The target is a transcriptional regulator from Pseudomonadota, possibly a single domain of the protein.

Target sequence: MGIIKKETNVTPTFSEKPTPEEVKAARINAGLTQVQAAARFGYSLRNWQAKEDAGSNGRSLSIGEYELLLLMGNSHPTLVATHRVVTKLTNK

Starting nanobody binder, numbered sequentially along the chain: EVKLVESGGGLVQPGGSLRLSCAASGSISGFLYMGWYRQTPGKQRDLVADIYNSGYILYGDSVKGRFTISRDNTKNTVYLQMNSLKPEDTAVYYCYGLTGSRQKYWGQGTQVTVSS

Predicted starting complex, target first:
């Protein structure tokens, strides 16, 4: 029996999708421009901009997408993420 | 729960300087960002400066180059150094922050008056 917990935590970190203000703040904290964030999350720039617009009827980020954005900015309340080190073989 | 308490406001002549402090009752490392807004009577609150957990900083256009935001995590305090003050900077200055847990906090405000 290792130190791994017996149960998977299935409770969401948040109960509601982020507001446009929260999306914008999390993006800035992650060091991303809107173009970069749109590309990273698979959205058009225009669709991403709508997610940061308080007057928009557009859909916000999902809770999971928002958690990823917080992780990218090292500001998730309970989780951290690190980049996996990848060694490539190169023949010259 | 975190409480934010501003200090350092007062009366100063045009061209003068003030340093505002925002002391938190707990660790500020949990904040996504902290910063300062200001409000003139009868007007909406204006962004003055934000400092993000990552160290990224944003300034309002009217204060850029004159004001400097900084923080000291060991003292759980955010600072606003205000130089080259103008009568237009007269306002109540509020410290605020948003945590990664999506909790918002505001201080009670401190008055800054720039007058001859």
């Amino acid at each position: 029996m290792g130190i791994i917990k017996k149960e998977t935590n299935v409770t969401p970190t948040f109960s509601e999708k982020p507001t446009p203000e929260e999306v914008k703040a999390a993006r800035i904290n992650a060091g991303l421009t809107q173009v970069q964030a749109a590309a990273r999350f698979g959205y058009s720039l225009r669709n991403w901009q709508a997610k940061e617009d308080a007057g928009s009827n557009g859909r916000s980020l999902s809770i999971g997408e928002y958690e990823l954005l917080l992780l990218m900015g090292n500001s998730h309340p309970t989780l951290v993420a690190t980049h996996r080190v990848v060694t490539k073989l190169t023949n010259k | 729960e975190v409480k934010l308490v501003e200090s350092g406001g007062g009366l100063v002549q045009p061209g003068g300087s003030l340093r505002l402090s925002c002391a938190a009752s707990g660790s500020i490392s949990g904040f996504l960002y902290m910063g300062w807004y200001r409000q003139t009577p009868g007007k909406q609150r204006d962004l003055v400066a934000d400092i993000y957990n990552s160290g990224y900083i944003l300034y309002g256009d009217s204060v850029k180059g004159r004001f400097t935001i900084s923080r000291d995590n060991t003292k759980n305090t955010v600072y606003l150094q205000m130089n080259s003050l103008k009568p237009e900077d007269t306002a109540v200055y509020y410290c605020y922050g948003l945590t990664g847990s999506r909790q918002k906090y505001w201080g009670q405000g401190t008055q800054v008056t720039v007058s001859s």

Every structure and effect described here is a prediction, and none rests on a binding measurement.

In round 1, S101T+K104R in the binder's CDR3 is predicted to improve binding. S101 only grazes target F14 and P77, whereas T101 packs against P77. K104 has no persistent contact, but R104 forms salt bridges with target E21 and E22, plausibly because its broad guanidinium group can span neighbouring carboxylates. Binder Y96 also gains a hydrogen bond to E21. Both swaps are kept, and this design becomes the parent, the best so far and the basis for further swaps.

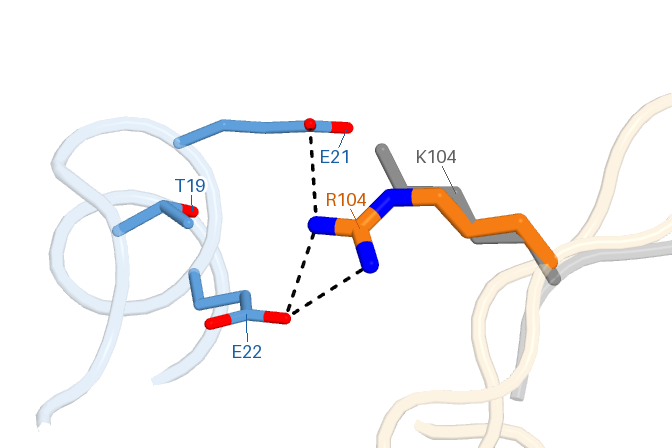
K104R beside target T19, E21 and E22, with the old side chain in gray, the new one in orange and target residues in blue. These views use one predicted model apiece and draw its polar contacts as dashes; the text counts only contacts that most of the models share.

Round 2 tests G100S+R102Y in CDR3, which is predicted to impair binding severely. In the parent, R102 forms a salt bridge with target E22, hydrogen-bonds to the backbone of E16 and K17, and packs against F14 and Y66, while G100 makes only glancing contacts. The variant has no reliable pose. Loss of the arginine's charge and bonding is a likely cause, although the swaps are not separated.

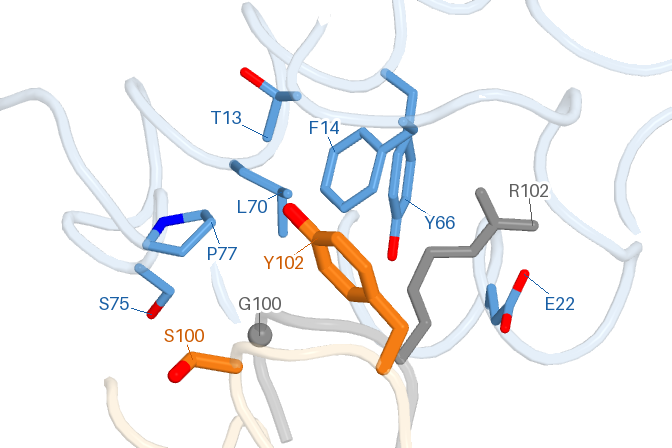
G100S+R102Y overlaid on the parent's pose, near target F14, E22, Y66 and S75.

R102W+R104Y, in round 3, is expected to give a far weaker binder. Aromatic rings replace the CDR3 arginines that pair with target E21 and E22, and no dependable complex emerges. Ring packing apparently cannot substitute for positive charge at this acidic patch.

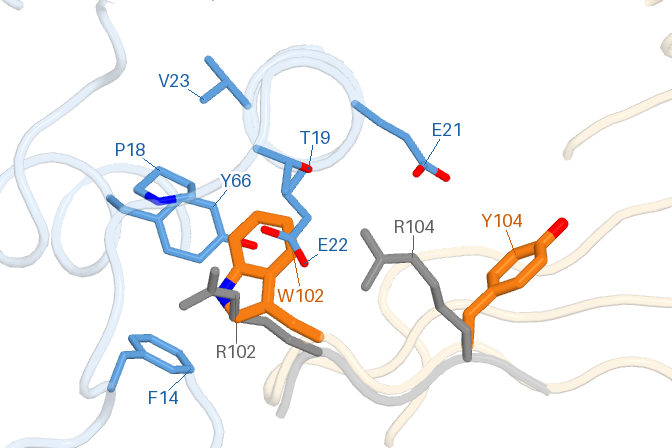
R102W+R104Y overlaid on the parent's pose, near target F14, E21, E22 and Y66.

In round 4, T101I alone is predicted to be strongly deleterious. The larger, wholly nonpolar side chain packs against target F14 instead of P77. Binder L32 loses its packing on target N29 and L70 but gains a backbone hydrogen bond to N29, and binder S54 loses its bond to the N29 backbone. These distant changes suggest a shifted binder, though they do not fully explain so large a penalty.

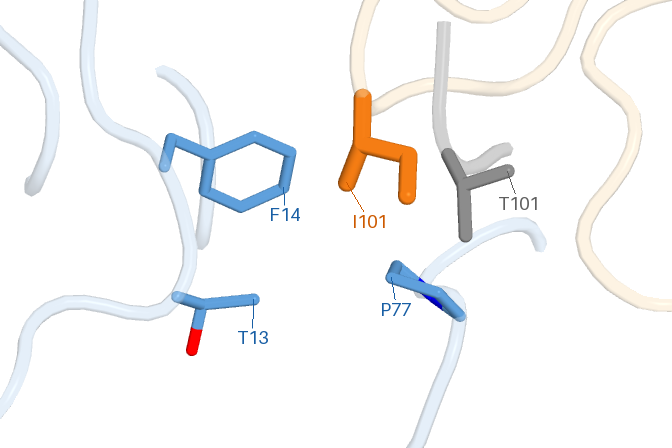
T101I with target T13, F14 and P77.

Round 5 makes T101S+R104N, which is predicted to destabilize the complex substantially. S101 lies against target F14 rather than P77, and the short, neutral N104 loses the salt bridges to E21 and E22. Binder L32 trades packing on target A26, N29 and L70 for contact with E22. New backbone hydrogen bonds, from L32 to N29 and from binder G100 to target Y66, apparently do not compensate.

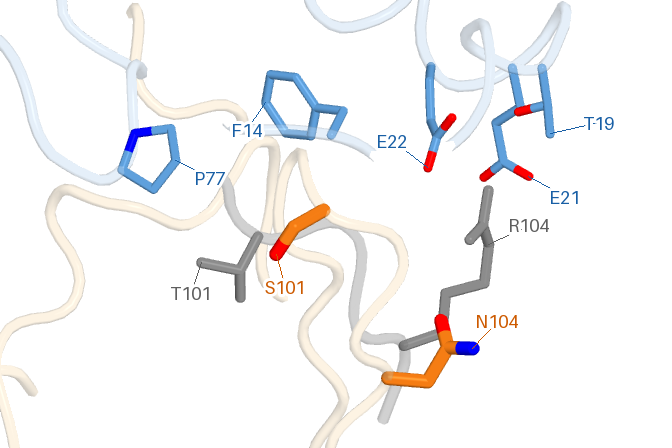
T101S+R104N with target F14, E21, E22 and P77.

For Y52M+Y96E in round 6, the prediction is a much weaker binder. The parent's Y52, in CDR2, covers the target helix at A25, I28 and N29, and its Y96, in CDR3, hydrogen-bonds to target E21. The variant cannot be placed with confidence. Methionine lacks the flat ring and E96 may repel E21, so either swap could be responsible.

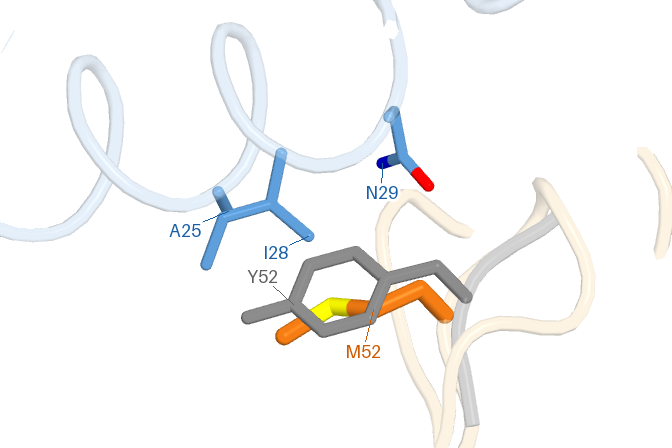
Y52M with target A25, I28 and N29.

Round 7 reverts a single position with R104K, and this is predicted to impair binding. Lysine keeps the salt bridge to target E21 but loses both the bridge and the packing with E22. Because the charge is unchanged, the comparison suggests that arginine's reach and shape matter, and it supports a role for K104R in round 1.

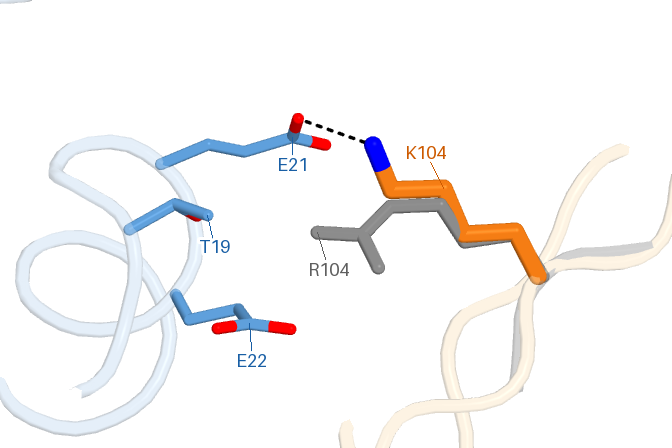
R104K with target T19, E21 and E22.

In round 8, L32N+Y52F is predicted to be highly deleterious. Binder L32, in CDR1, packs against target A25, A26, N29 and L70, a largely nonpolar surface that a smaller, polar asparagine may cover poorly. F52 retains the ring and drops only the hydroxyl. With no credible pose, the contacts cannot show which swap is at fault.

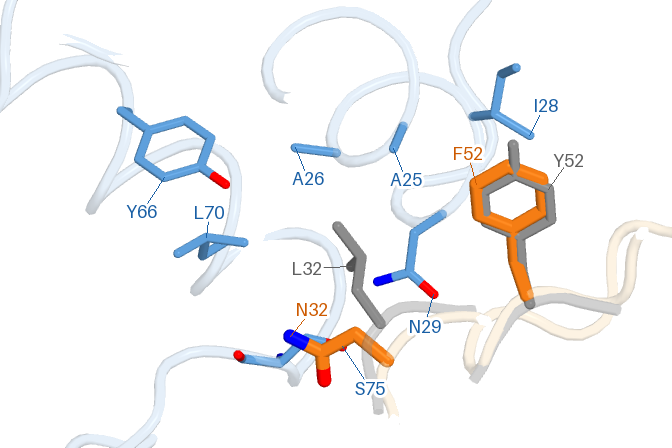
L32N+Y52F overlaid on the parent's pose, near target A25, I28, N29 and L70.

Round 9 combines Y52F+R104K and is expected to yield a weaker binder. F52 packs against target A25, I28 and N29 as tyrosine does, while K104 again bridges only to E21. The result resembles that of R104K alone, suggesting that the Y52 hydroxyl matters little and that L32N is the larger problem in round 8.

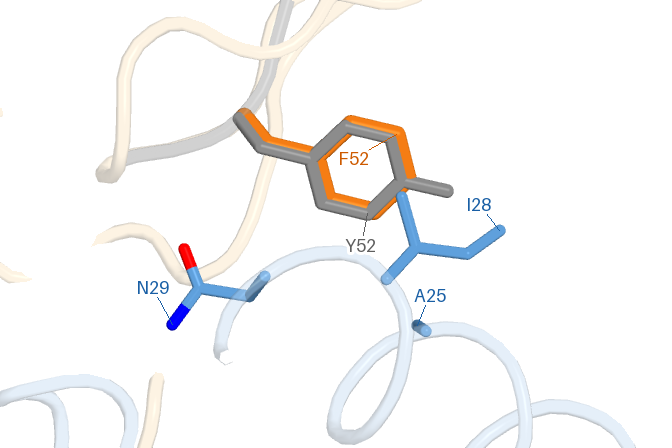
Y52F with target A25, I28 and N29.

L32R+Y52N, in round 10, is predicted to destabilize the complex greatly. The binder residues that pack around target A25 and N29 become charged and polar respectively, and the binding mode is left unresolved. This stretch of helix probably needs nonpolar cover.

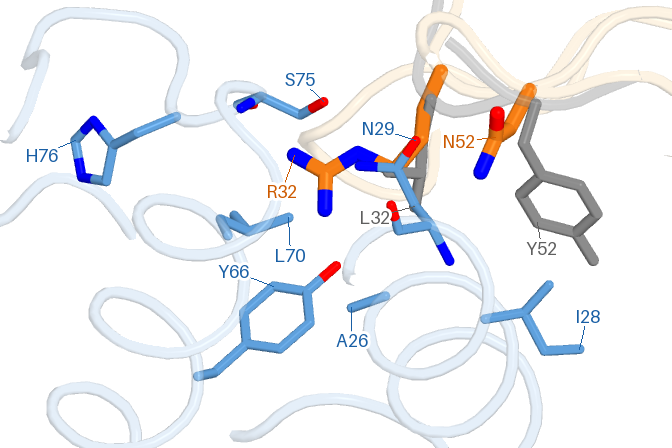
L32R+Y52N overlaid on the parent's pose, near target A26, I28, N29 and L70.

In round 11, Y33E+Y52L is predicted to impair binding sharply. The parent's Y33, in CDR1, hydrogen-bonds to target E21 and packs against A25. No trustworthy pose is found for the variant. As in round 6, a carboxylate is introduced at a position facing E21 while the ring at binder position 52 is removed, so repulsion and poorer packing cannot be told apart.

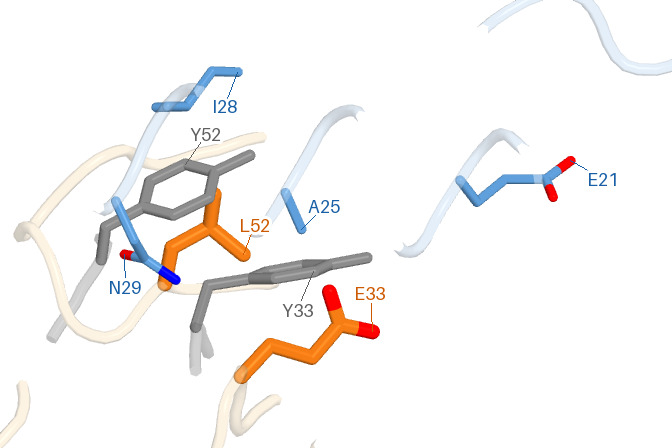
Y33E+Y52L with target E21, A25, I28 and N29.

Round 12 alters CDR2 with Y52Q+S54L, and a far weaker binder is expected. Binder S54 hydrogen-bonds to the backbone of target N29, which a leucine side chain cannot do, and glutamine replaces the ring over A25 and I28. The pose is again uncertain. Every nonaromatic replacement of Y52 so far accompanies a large predicted loss, though always alongside another swap.

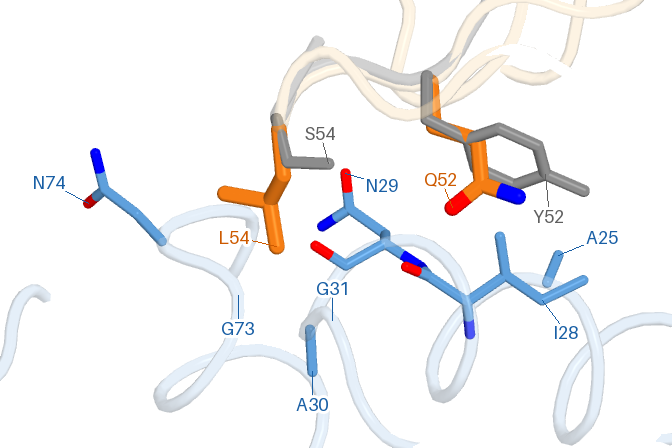
Y52Q+S54L overlaid on the parent's pose, near target A25, I28, N29 and G31.

In round 13, Y33V+S54N is predicted to be beneficial. N54 hydrogen-bonds to the backbone of target I28 as well as N29, and its longer amide side chain seems well suited to the end of this helix. V33 loses the bond to target E21 and only brushes A25, but binder Y96 and L98 now pack against E21. Binder L32 exchanges packing on A26 and N29 for a backbone bond to N29, and binder N53 loses its bond to target S75. The contacts point to S54N, although it is not tested alone. The pair is carried into the new parent.

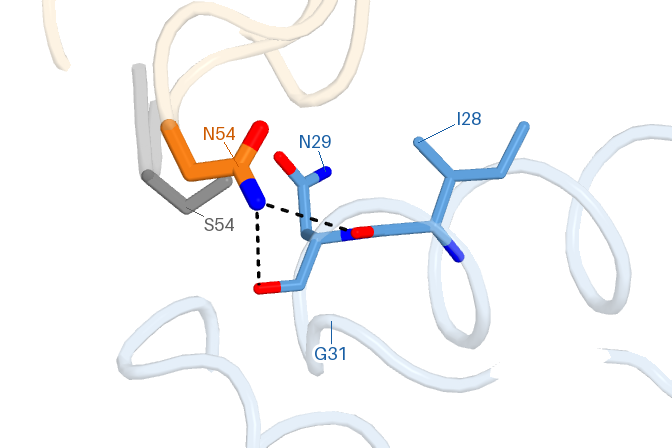
S54N with target I28, N29 and G31.

Round 14 applies V33Y+N53L, which is predicted to stabilize the complex. The restored Y33 hydrogen-bonds to target E21 and packs against E21 and A25, while binder Y96 gives up its packing on E21. In CDR2, L53 keeps the backbone hydrogen bond to target N29, which needs no polar side chain, and adds packing against S75. Either swap may supply the gain, and both pass to the next parent.

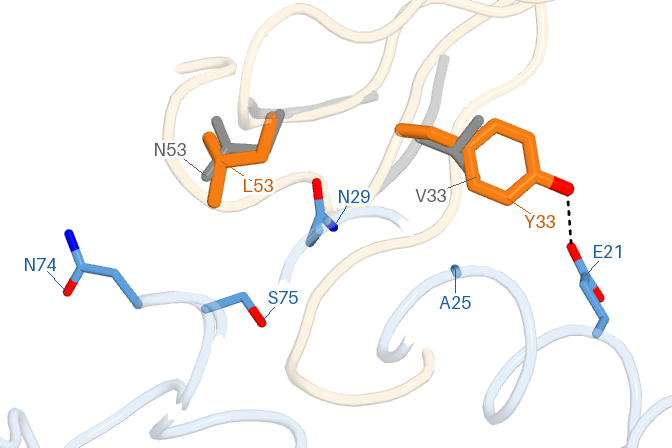
V33Y+N53L with target E21, A25, N29 and S75.

G100M, in round 15, is expected to make a stronger binder. Glycine has only marginal contact with target F14, S75 and P77, whereas methionine packs against S75 and P77. Its flexible, nonpolar side chain probably fills vacant space along this target loop, outweighing the lost contact between binder L32 and target L70. The swap stands alone, so the gain can be assigned to it, and it joins the parent.

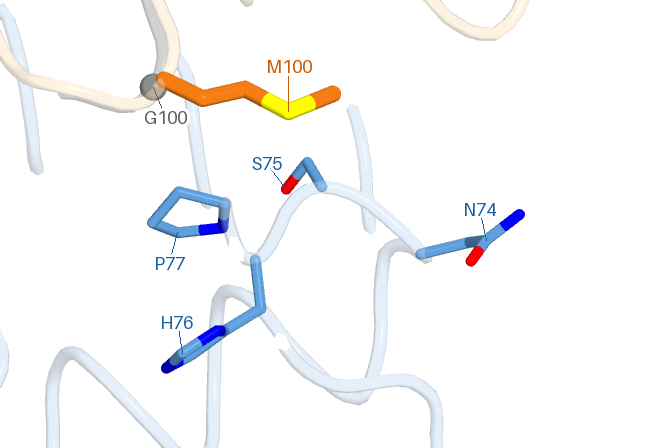
G100M with target N74, S75, H76 and P77.

In round 16, L32Y+R104I is predicted to be severely deleterious. In the parent, L32 packs against target A25 and bonds to N29 through its backbone, while R104 bridges to E21 and E22 and hydrogen-bonds to T19. The variant has no well-defined pose. Isoleucine can make none of the arginine's polar contacts, and tyrosine may be too bulky at position 32. Neither swap is retained.

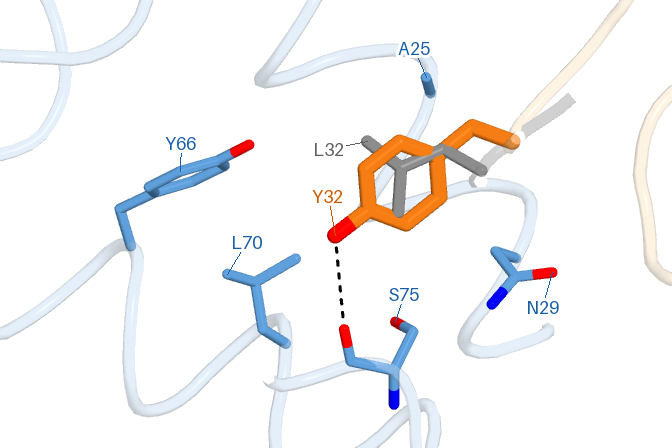
L32Y with target A25, N29, Y66 and L70.

The best design overall is that of round 15, which differs from the start by N53L+S54N+G100M+S101T+K104R. It is predicted to be a far stronger binder than the starting nanobody, with a confidently modelled interface.

Final sequence: EVKLVESGGGLVQPGGSLRLSCAASGSISGFLYMGWYRQTPGKQRDLVADIYLNGYILYGDSVKGRFTISRDNTKNTVYLQMNSLKPEDTAVYYCYGLTMTRQRYWGQGTQVTVSS

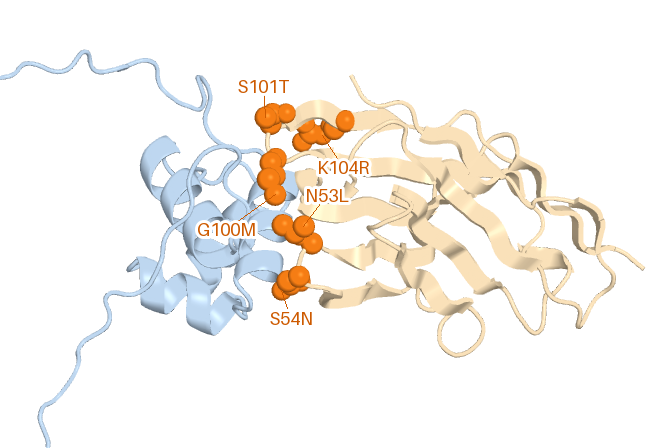
The whole final complex, with the target in pale blue, the binder in pale orange and side chains that differ from the start as orange spheres.

The predictions favor a binder that meets the target's acidic E21 and E22 with arginines at positions 102 and 104, supported by hydrogen bonds from tyrosines at 33 and 96. Along the target helix at A25, I28 and N29, they favor leucine at binder position 32, aromatic rings at 52 and 56, and an asparagine at 54 that can bond to the target backbone. At the target loop containing S75 and P77, they favor packing by leucine at 53, methionine at 100 and threonine at 101.

Single swaps give the firmest evidence, supporting M100 over glycine, R104 over lysine and T101 over isoleucine. Paired swaps argue less directly against removing either arginine, placing acidic side chains opposite target E21, losing the ring at binder position 52, or putting polar or bulky residues at position 32.